Engineer: The target is a putative glyoxalase/bleomycin resistance protein/dioxygenase superfamily protein from Pseudomonadota: MASVRVVGTNHTSFTVRSLDRAIALFRDGLGFEMLSKGPRDPAAIQAITGVVGGDVTIAFLQGPSHRVELIEYHAPAARGSSAPRPCDSGFAHLALDVDDMDTALVVAHEHGLGLLGAVYVIDQGPNAGRRVAYFRDDNGLTLEFLEAKA

The starting design is a 94-residue minibinder: NKMFKALEKLKDKVSDLVFNILKSNAEILLAKVEAKDEKEAEKAFKRFLRFIKSMIKMEEKKGSKKGKKVAKLYKELAKELVKFYKEFKKEMKQ

In silico complex, binder last:
């Protein structure tokens, strides 16, 4: 029986309005390490993504157990932005374990991330007692912070 | 209460968000201490001290005159918090 075997998770990617703001959030706010930043060939972008005339700058940042890719498009001129609600199809977010939700709230605020709802204390299951919150900015990011147990 | 006096020195020196977090932590700790709930008081104390230490680190990383002054106020608060908690533990052993 033929099948493909997934052998790992390589990264999560976000297209953002401002690459520099997203880098500041992940590097300066969340302690990720910058691995690279640079342009890509528009022909390669088209071949991979189907976007014609894509002029991009891409950064990769490494967290403790996960890598993020941050992409800013400078072209094509006809670009939208989306803010799907958690109930809208196509919504996605990245969840990060944090050591302290209070500090995470301060960091999120300093980097323009606002609460979508409230900080909630999980009451059942393997995560019971942990604080969780969703955050969104105007840059194209939605993050979930889940506080690690002490 | 010297802990709350030290907390008030940070009002208008830090963002409203930070001040409200400090106030909430102090109030939660006080409530657990007044209830003589040793387990929950210890959890509240550790959480509050951890947050204060994180805020000190953030202010010192800025490297500014303002950051150094605010870090000193956080350190004063941390000292009073530790004193407050030590007094509670002393009372619970009697």
């Amino acid at each position: 029986m033929a099948s493909v075997r997934v052998v790992g998770t390589n990264h999560t990617s976000f297209t953002v309005r401002s690459l520099d703001r997203a880098i500041a959030l992940f590097r300066d706010g969340l302690g990720f390490e910058m691995l690279s930043k640079g342009p890509r060939d528009p022909a390669a972008i088209q071949a991979i993504t189907g976007v014609v005339g894509g002029d991009v700058t891409i950064a990769f940042l490494q967290g403790p157990s996960h890598r993020v890719e941050l992409i800013e498009y400078h072209a094509p001129a006809a670009r939208g932005s989306s803010a799907p609600r958690p109930c809208d199809s196509g919504f996605a977010h990245l969840a990060l374990d944090v050591d302290d939700m209070d500090t995470a709230l301060v960091v999120a605020h300093e980097h323009g991330l606002g609460l979508l709802g409230a900080v909630y204390v999980i009451d059942q299951g393997p995560n019971a007692g942990r604080r969780v919150a969703y955050f969104r900015d105007d840059n194209g990011l939605t993050l979930e912070f889940l506080e690690a147990k002490a | 209460n010297k802990m709350f006096k030290a907390l008030e020195k940070l009002k208008d020196k830090v963002s409203d968000l930070v001040f409200n977090i400090l106030k909430s932590n102090a109030e939660i700790l006080l409530a657990k201490v007044e209830a003589k709930d040793e387990k929950e008081a210890e959890k509240a104390f550790k959480r509050f001290l951890r947050f204060i230490k994180s805020m000190i680190k953030m202010e010192e990383k800025k490297g500014s005159k303002k950051g150094k002054k605010v870090a000193k106020l956080y350190k004063e608060l941390a000292k009073e918090l530790v004193k407050f908690y030590k007094e509670f533990k002393k009372e619970m052993k009697q």

Where do they meet?

Analyst: Binder helices 2 and 3 lie against the target helix carrying D102, T103, L105, V106 and H109, and reach neighbouring loop and strand residues. Residues numbered 99 or above are the target's; the others discussed are the binder's. All structures and outcomes here are computed predictions, untested by experiment.

Engineer: Binder F51 rests against D102, T103 and V106, and S54 hydrogen-bonds to T103. How do F51→R and S54→T alter recognition of the target?

Analyst: Predicted recognition worsens sharply, and no reliable binding arrangement emerges. Burying a charge in place of an aromatic ring is a plausible cause, but the two mutations aren't separated.

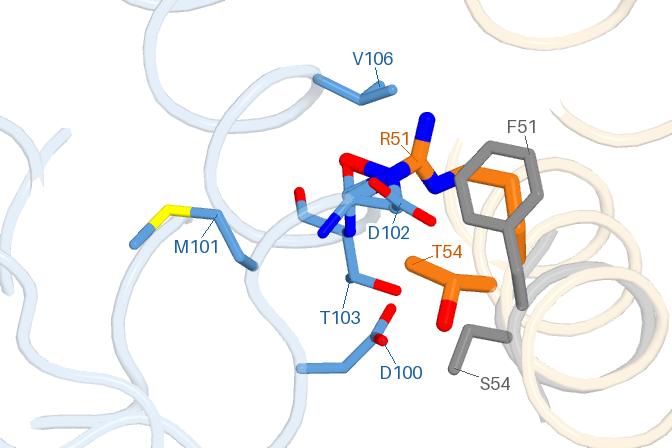
F51→R and S54→T near target D102, T103 and V106, with old side chains gray, new ones orange and target residues blue. In every panel, a dashed line is a polar contact in that particular model; the text follows the consensus of the predictions, so the two can differ.

Engineer: R50 touches D100, and M58 touches V106. Is the binder improved by R50→K with M58→I?

Analyst: It appears not; predicted binding hardly changes. K50 keeps D100 and adds a salt bridge to D99 and a hydrogen bond to its backbone, while I58 only grazes the target. Gains and losses may cancel.

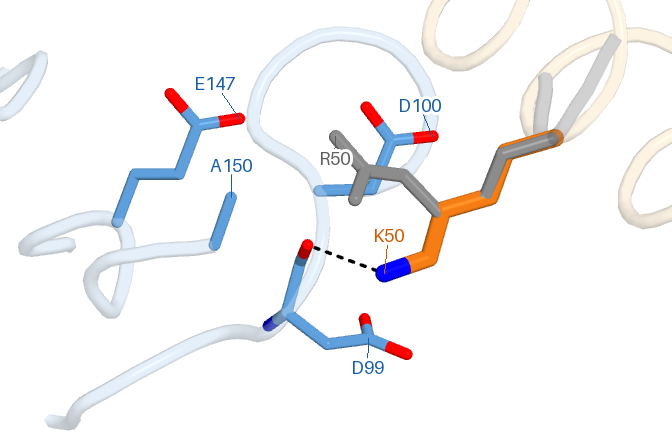
R50→K near target D99 and D100.

Engineer: N25 hydrogen-bonds to D102. Would you expect N25→H to loosen the binder's hold?

Analyst: Yes, the predicted hold loosens greatly, and the binder's placement becomes uncertain. The larger ring probably cannot reproduce asparagine's hydrogen-bond geometry.

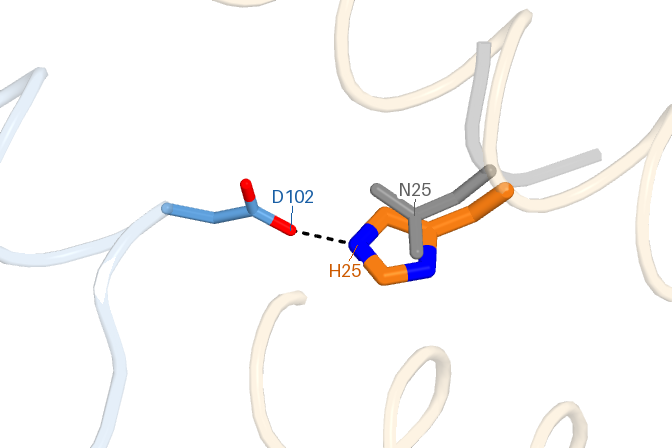
N25→H beside target D102.

Engineer: M55 lies against T103 and V106. Could M55→I cost some grip?

Analyst: No, the modelled grip stays about the same. I55 keeps V106 but leaves T103, and binder K62 gains a salt bridge with E110. Methionine's full reach seems dispensable.

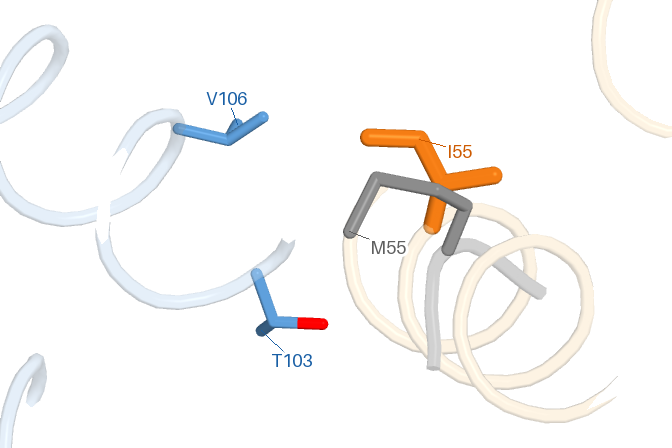
M55→I beside target T103 and V106.

Engineer: L17 touches H109, while N20 has no lasting contact. Is binding better after L17→I and N20→E, or not?

Analyst: It's predicted to be worse. I17 still touches H109 and E20 finds no steady partner, so the contacts don't explain the decline.

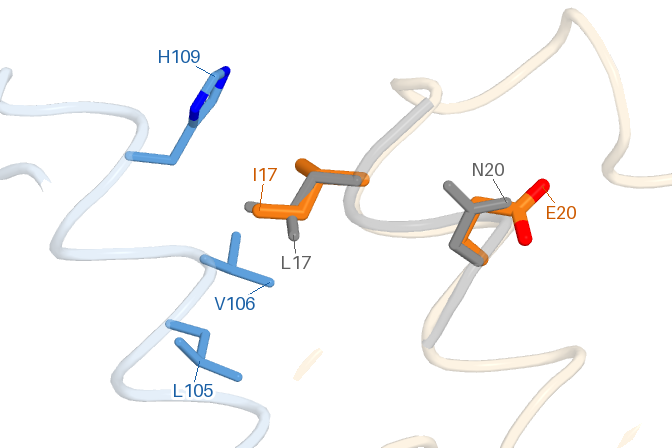
L17→I and N20→E with target L105, V106 and H109.

Engineer: I21 sits against D102 and L105. How does I21→M alter recognition?

Analyst: Computed recognition is much worse, with no dependable placement. A longer, more flexible chain may fit this spot less well than a branched one.

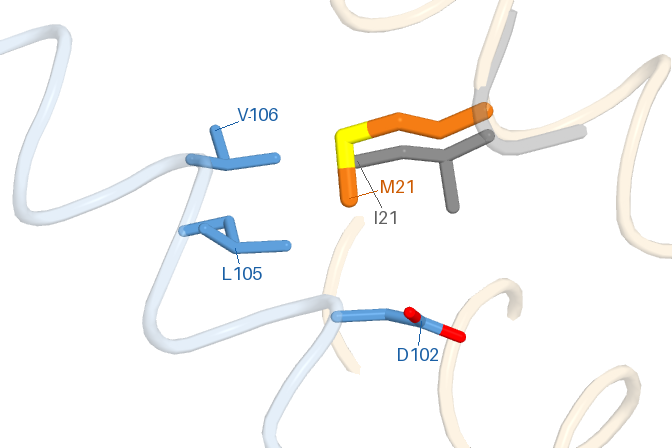
I21→M near target D102, L105 and V106.

Engineer: S54 touches and hydrogen-bonds to T103. Is the binder improved by S54→N?

Analyst: It appears so, by a large predicted margin. N54 keeps both interactions and adds a hydrogen bond to D99. The longer amide seems to bridge the target's helix and loop. This mutant replaces the starting sequence as the working design.

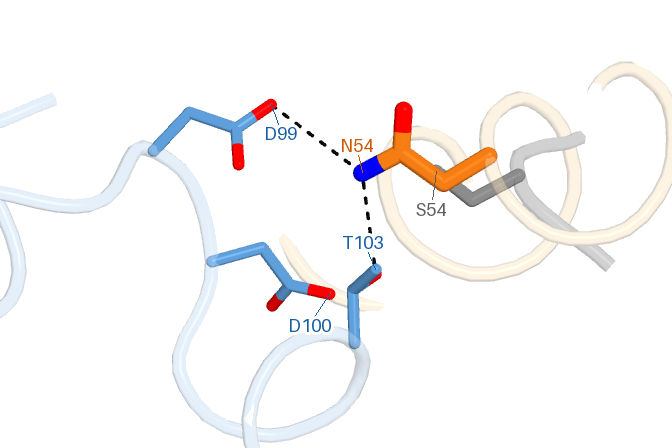
S54→N near target D99, D100 and T103.

Engineer: N54 now bonds to D99 and T103, and M55 touches T103 and V106. Would you expect N54→T with M55→L to loosen the hold?

Analyst: Yes, the predicted hold is far looser. T54 touches T103 but loses both hydrogen bonds, L55 keeps only V106, and R50 leaves D100. Gains elsewhere, including a K62 salt bridge with E110, don't compensate. The lost hydrogen bonds are a likely cause, though two residues change together.

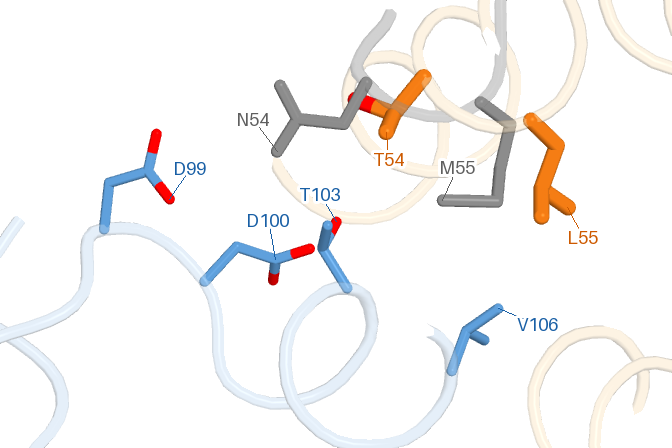
N54→T and M55→L near target D99, T103 and V106.

Engineer: K23 has no steady partner, and M55 again starts against T103 and V106. Could K23→L with M55→L cost some grip?

Analyst: No, the modelled grip stays much as before. L55 has no lasting contact, while I21 picks up L105, R50 bonds to the D99 backbone and K62 pairs with E110. Tolerance of leucine here points to N54→T as the previous mutant's main problem.

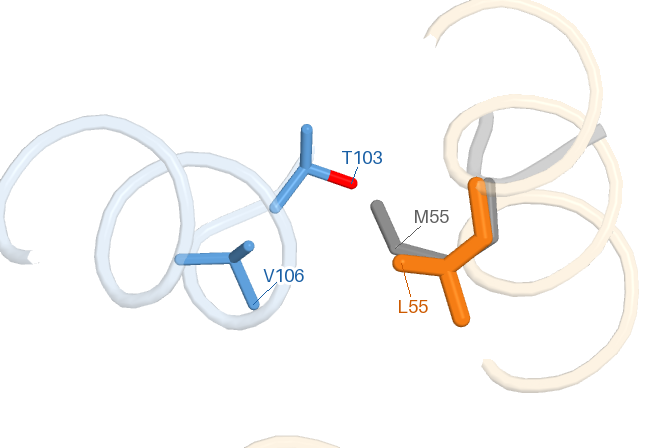
M55→L with target T103 and V106.

Engineer: R50 lies against D99 and D100, and F51 covers D102, T103 and V106. Is binding better after R50→H and F51→M, or not?

Analyst: Predicted binding is far worse. H50 keeps both neighbours and hydrogen-bonds to D99, but M51 retains only D102. Losing the ring's broad coverage probably hurts, although neither mutation is tried alone.

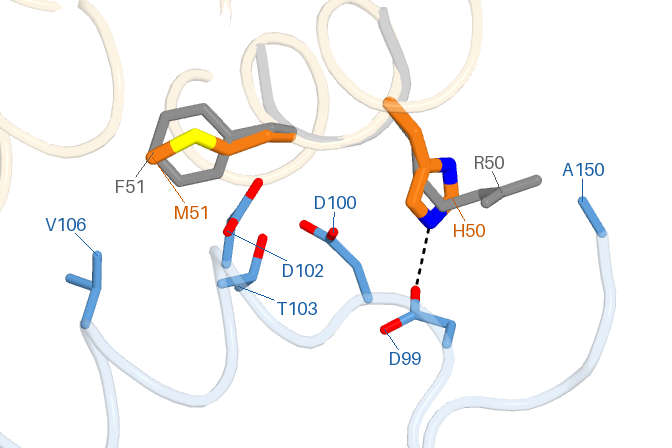
R50→H and F51→M near target D99, D100, D102, T103 and V106.

Engineer: V18 meets target V106. How does V18→W alter recognition?

Analyst: Predicted recognition deteriorates severely, leaving no trustworthy complex. Tryptophan is probably too bulky for a space that suits valine.

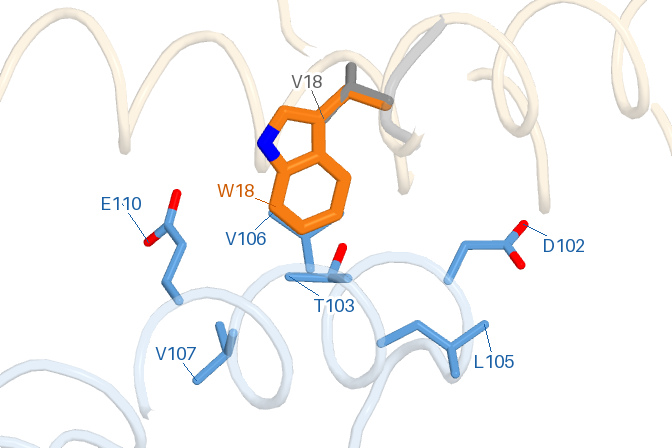
V18→W laid onto the earlier design's pose, near target L105, V106 and E110.

Engineer: In the working design, I21 touches only D102, and K86 on helix 4 has no steady contact. Is the binder improved by I21→L with K86→E?

Analyst: It appears so; predicted binding improves. L21 touches both D102 and L105, while E86 finds no partner. Leucine may fit better, but other mutants reach L105 without benefit, and the charge reversal could contribute. Both mutations join N54 in the working design.

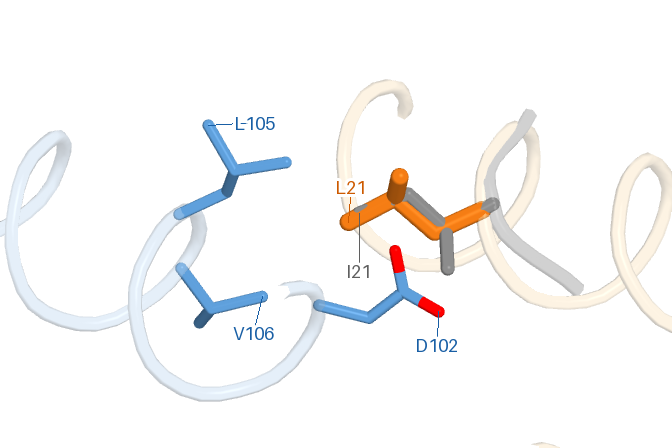
I21→L near target D102, L105 and V106.

Engineer: E27, on helix 2, makes no lasting contact. Would you expect E27→K to loosen the hold?

Analyst: No, the computed hold is essentially unchanged. K27 doesn't engage the target either, which probably explains the tolerance, though M58 picks up V107. The working design keeps E27.

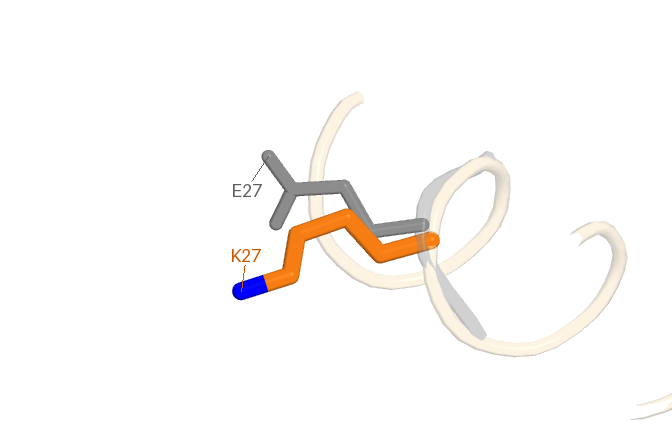
E27→K, with no target residue close enough to draw.

Engineer: L21 rests on D102 and L105, while M58 only brushes the target helix. Could L21→Y with M58→K cost some grip?

Analyst: Yes, the predicted grip loosens drastically, and the binder cannot be placed reliably. Tyrosine may crowd position 21, consistent with methionine's poor showing there, but K58 could share the blame.

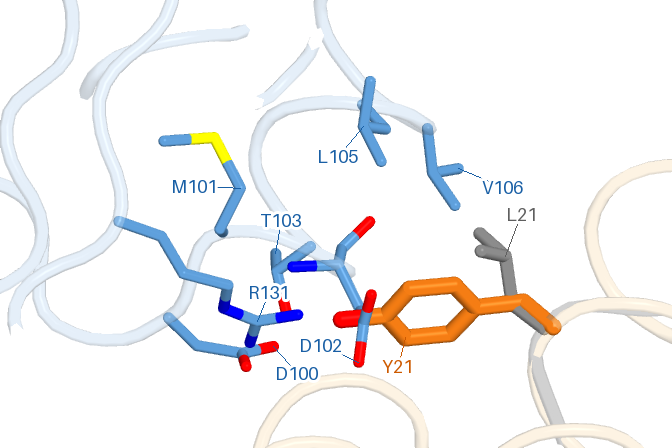
L21→Y laid onto the earlier design's pose, near target D102, L105 and V106.

Engineer: N54 hydrogen-bonds to D99 and T103. Is binding better after N54→R, or not?

Analyst: Modelled binding is much worse. R54 forms a salt bridge with D99 and touches T103, but the paired hydrogen bonds disappear. R50 shifts its contact with D99, and binder R47 loses a hydrogen bond to the G129 backbone. Size and geometry seem to matter more here than complementary charge.

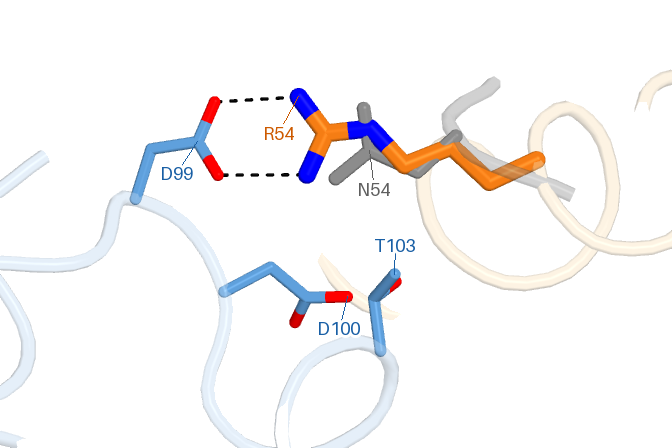
N54→R near target D99, D100 and T103.

Engineer: Next to N54 and its two hydrogen bonds, M55 touches T103 and V106. How do N54→Y and M55→W alter recognition?

Analyst: Predicted recognition worsens greatly, with no credible docking arrangement. Two adjacent aromatics probably crowd the target helix while removing the amide's bonds.

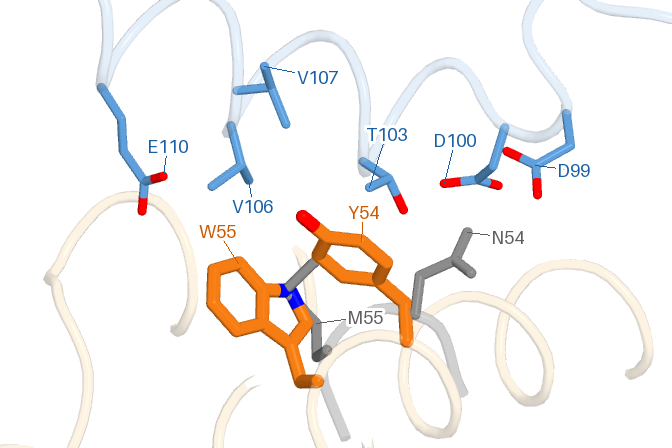
N54→Y and M55→W near target D99, T103 and V106.

Engineer: Which design comes out best overall?

Analyst: The one carrying I21→L, S54→N and K86→E, confidently placed on the target and predicted to bind far better than the start: NKMFKALEKLKDKVSDLVFNLLKSNAEILLAKVEAKDEKEAEKAFKRFLRFIKNMIKMEEKKGSKKGKKVAKLYKELAKELVKFYEEFKKEMKQ

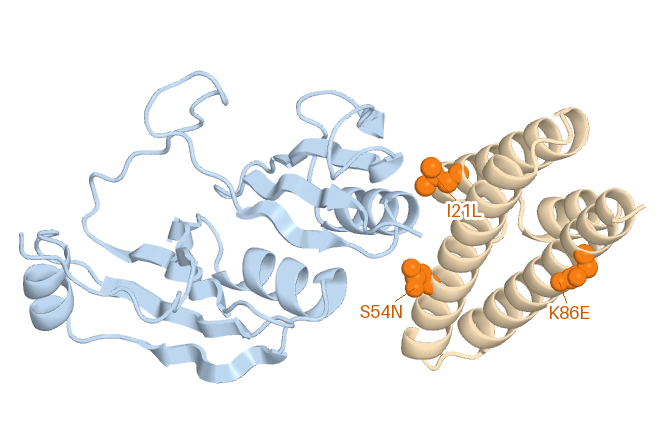
The final complex, with the target pale blue, the binder pale orange and side chains that differ from the start as orange spheres.

Engineer: What does this target want from a binder?

Analyst: The predictions favor closely fitted hydrophobic side chains against its helix: a small valine at 18 on V106, leucine at 21 on D102 and L105, and phenylalanine at 51 across D102, T103 and V106. Beside these they favor short amides, with N25 bonding to D102 and N54 linking D99 to T103. At the edges, L17 meets H109, R50 lies on D99 and D100, and R47, never varied, pairs with E147 and bonds to the G129 backbone.

Position 55 appears to accept other aliphatic residues, and 50 to accept lysine. The predictions argue against extra bulk at 18, 21 or 25, giving up the ring at 51, or trading the two hydrogen bonds at 54 for a salt bridge.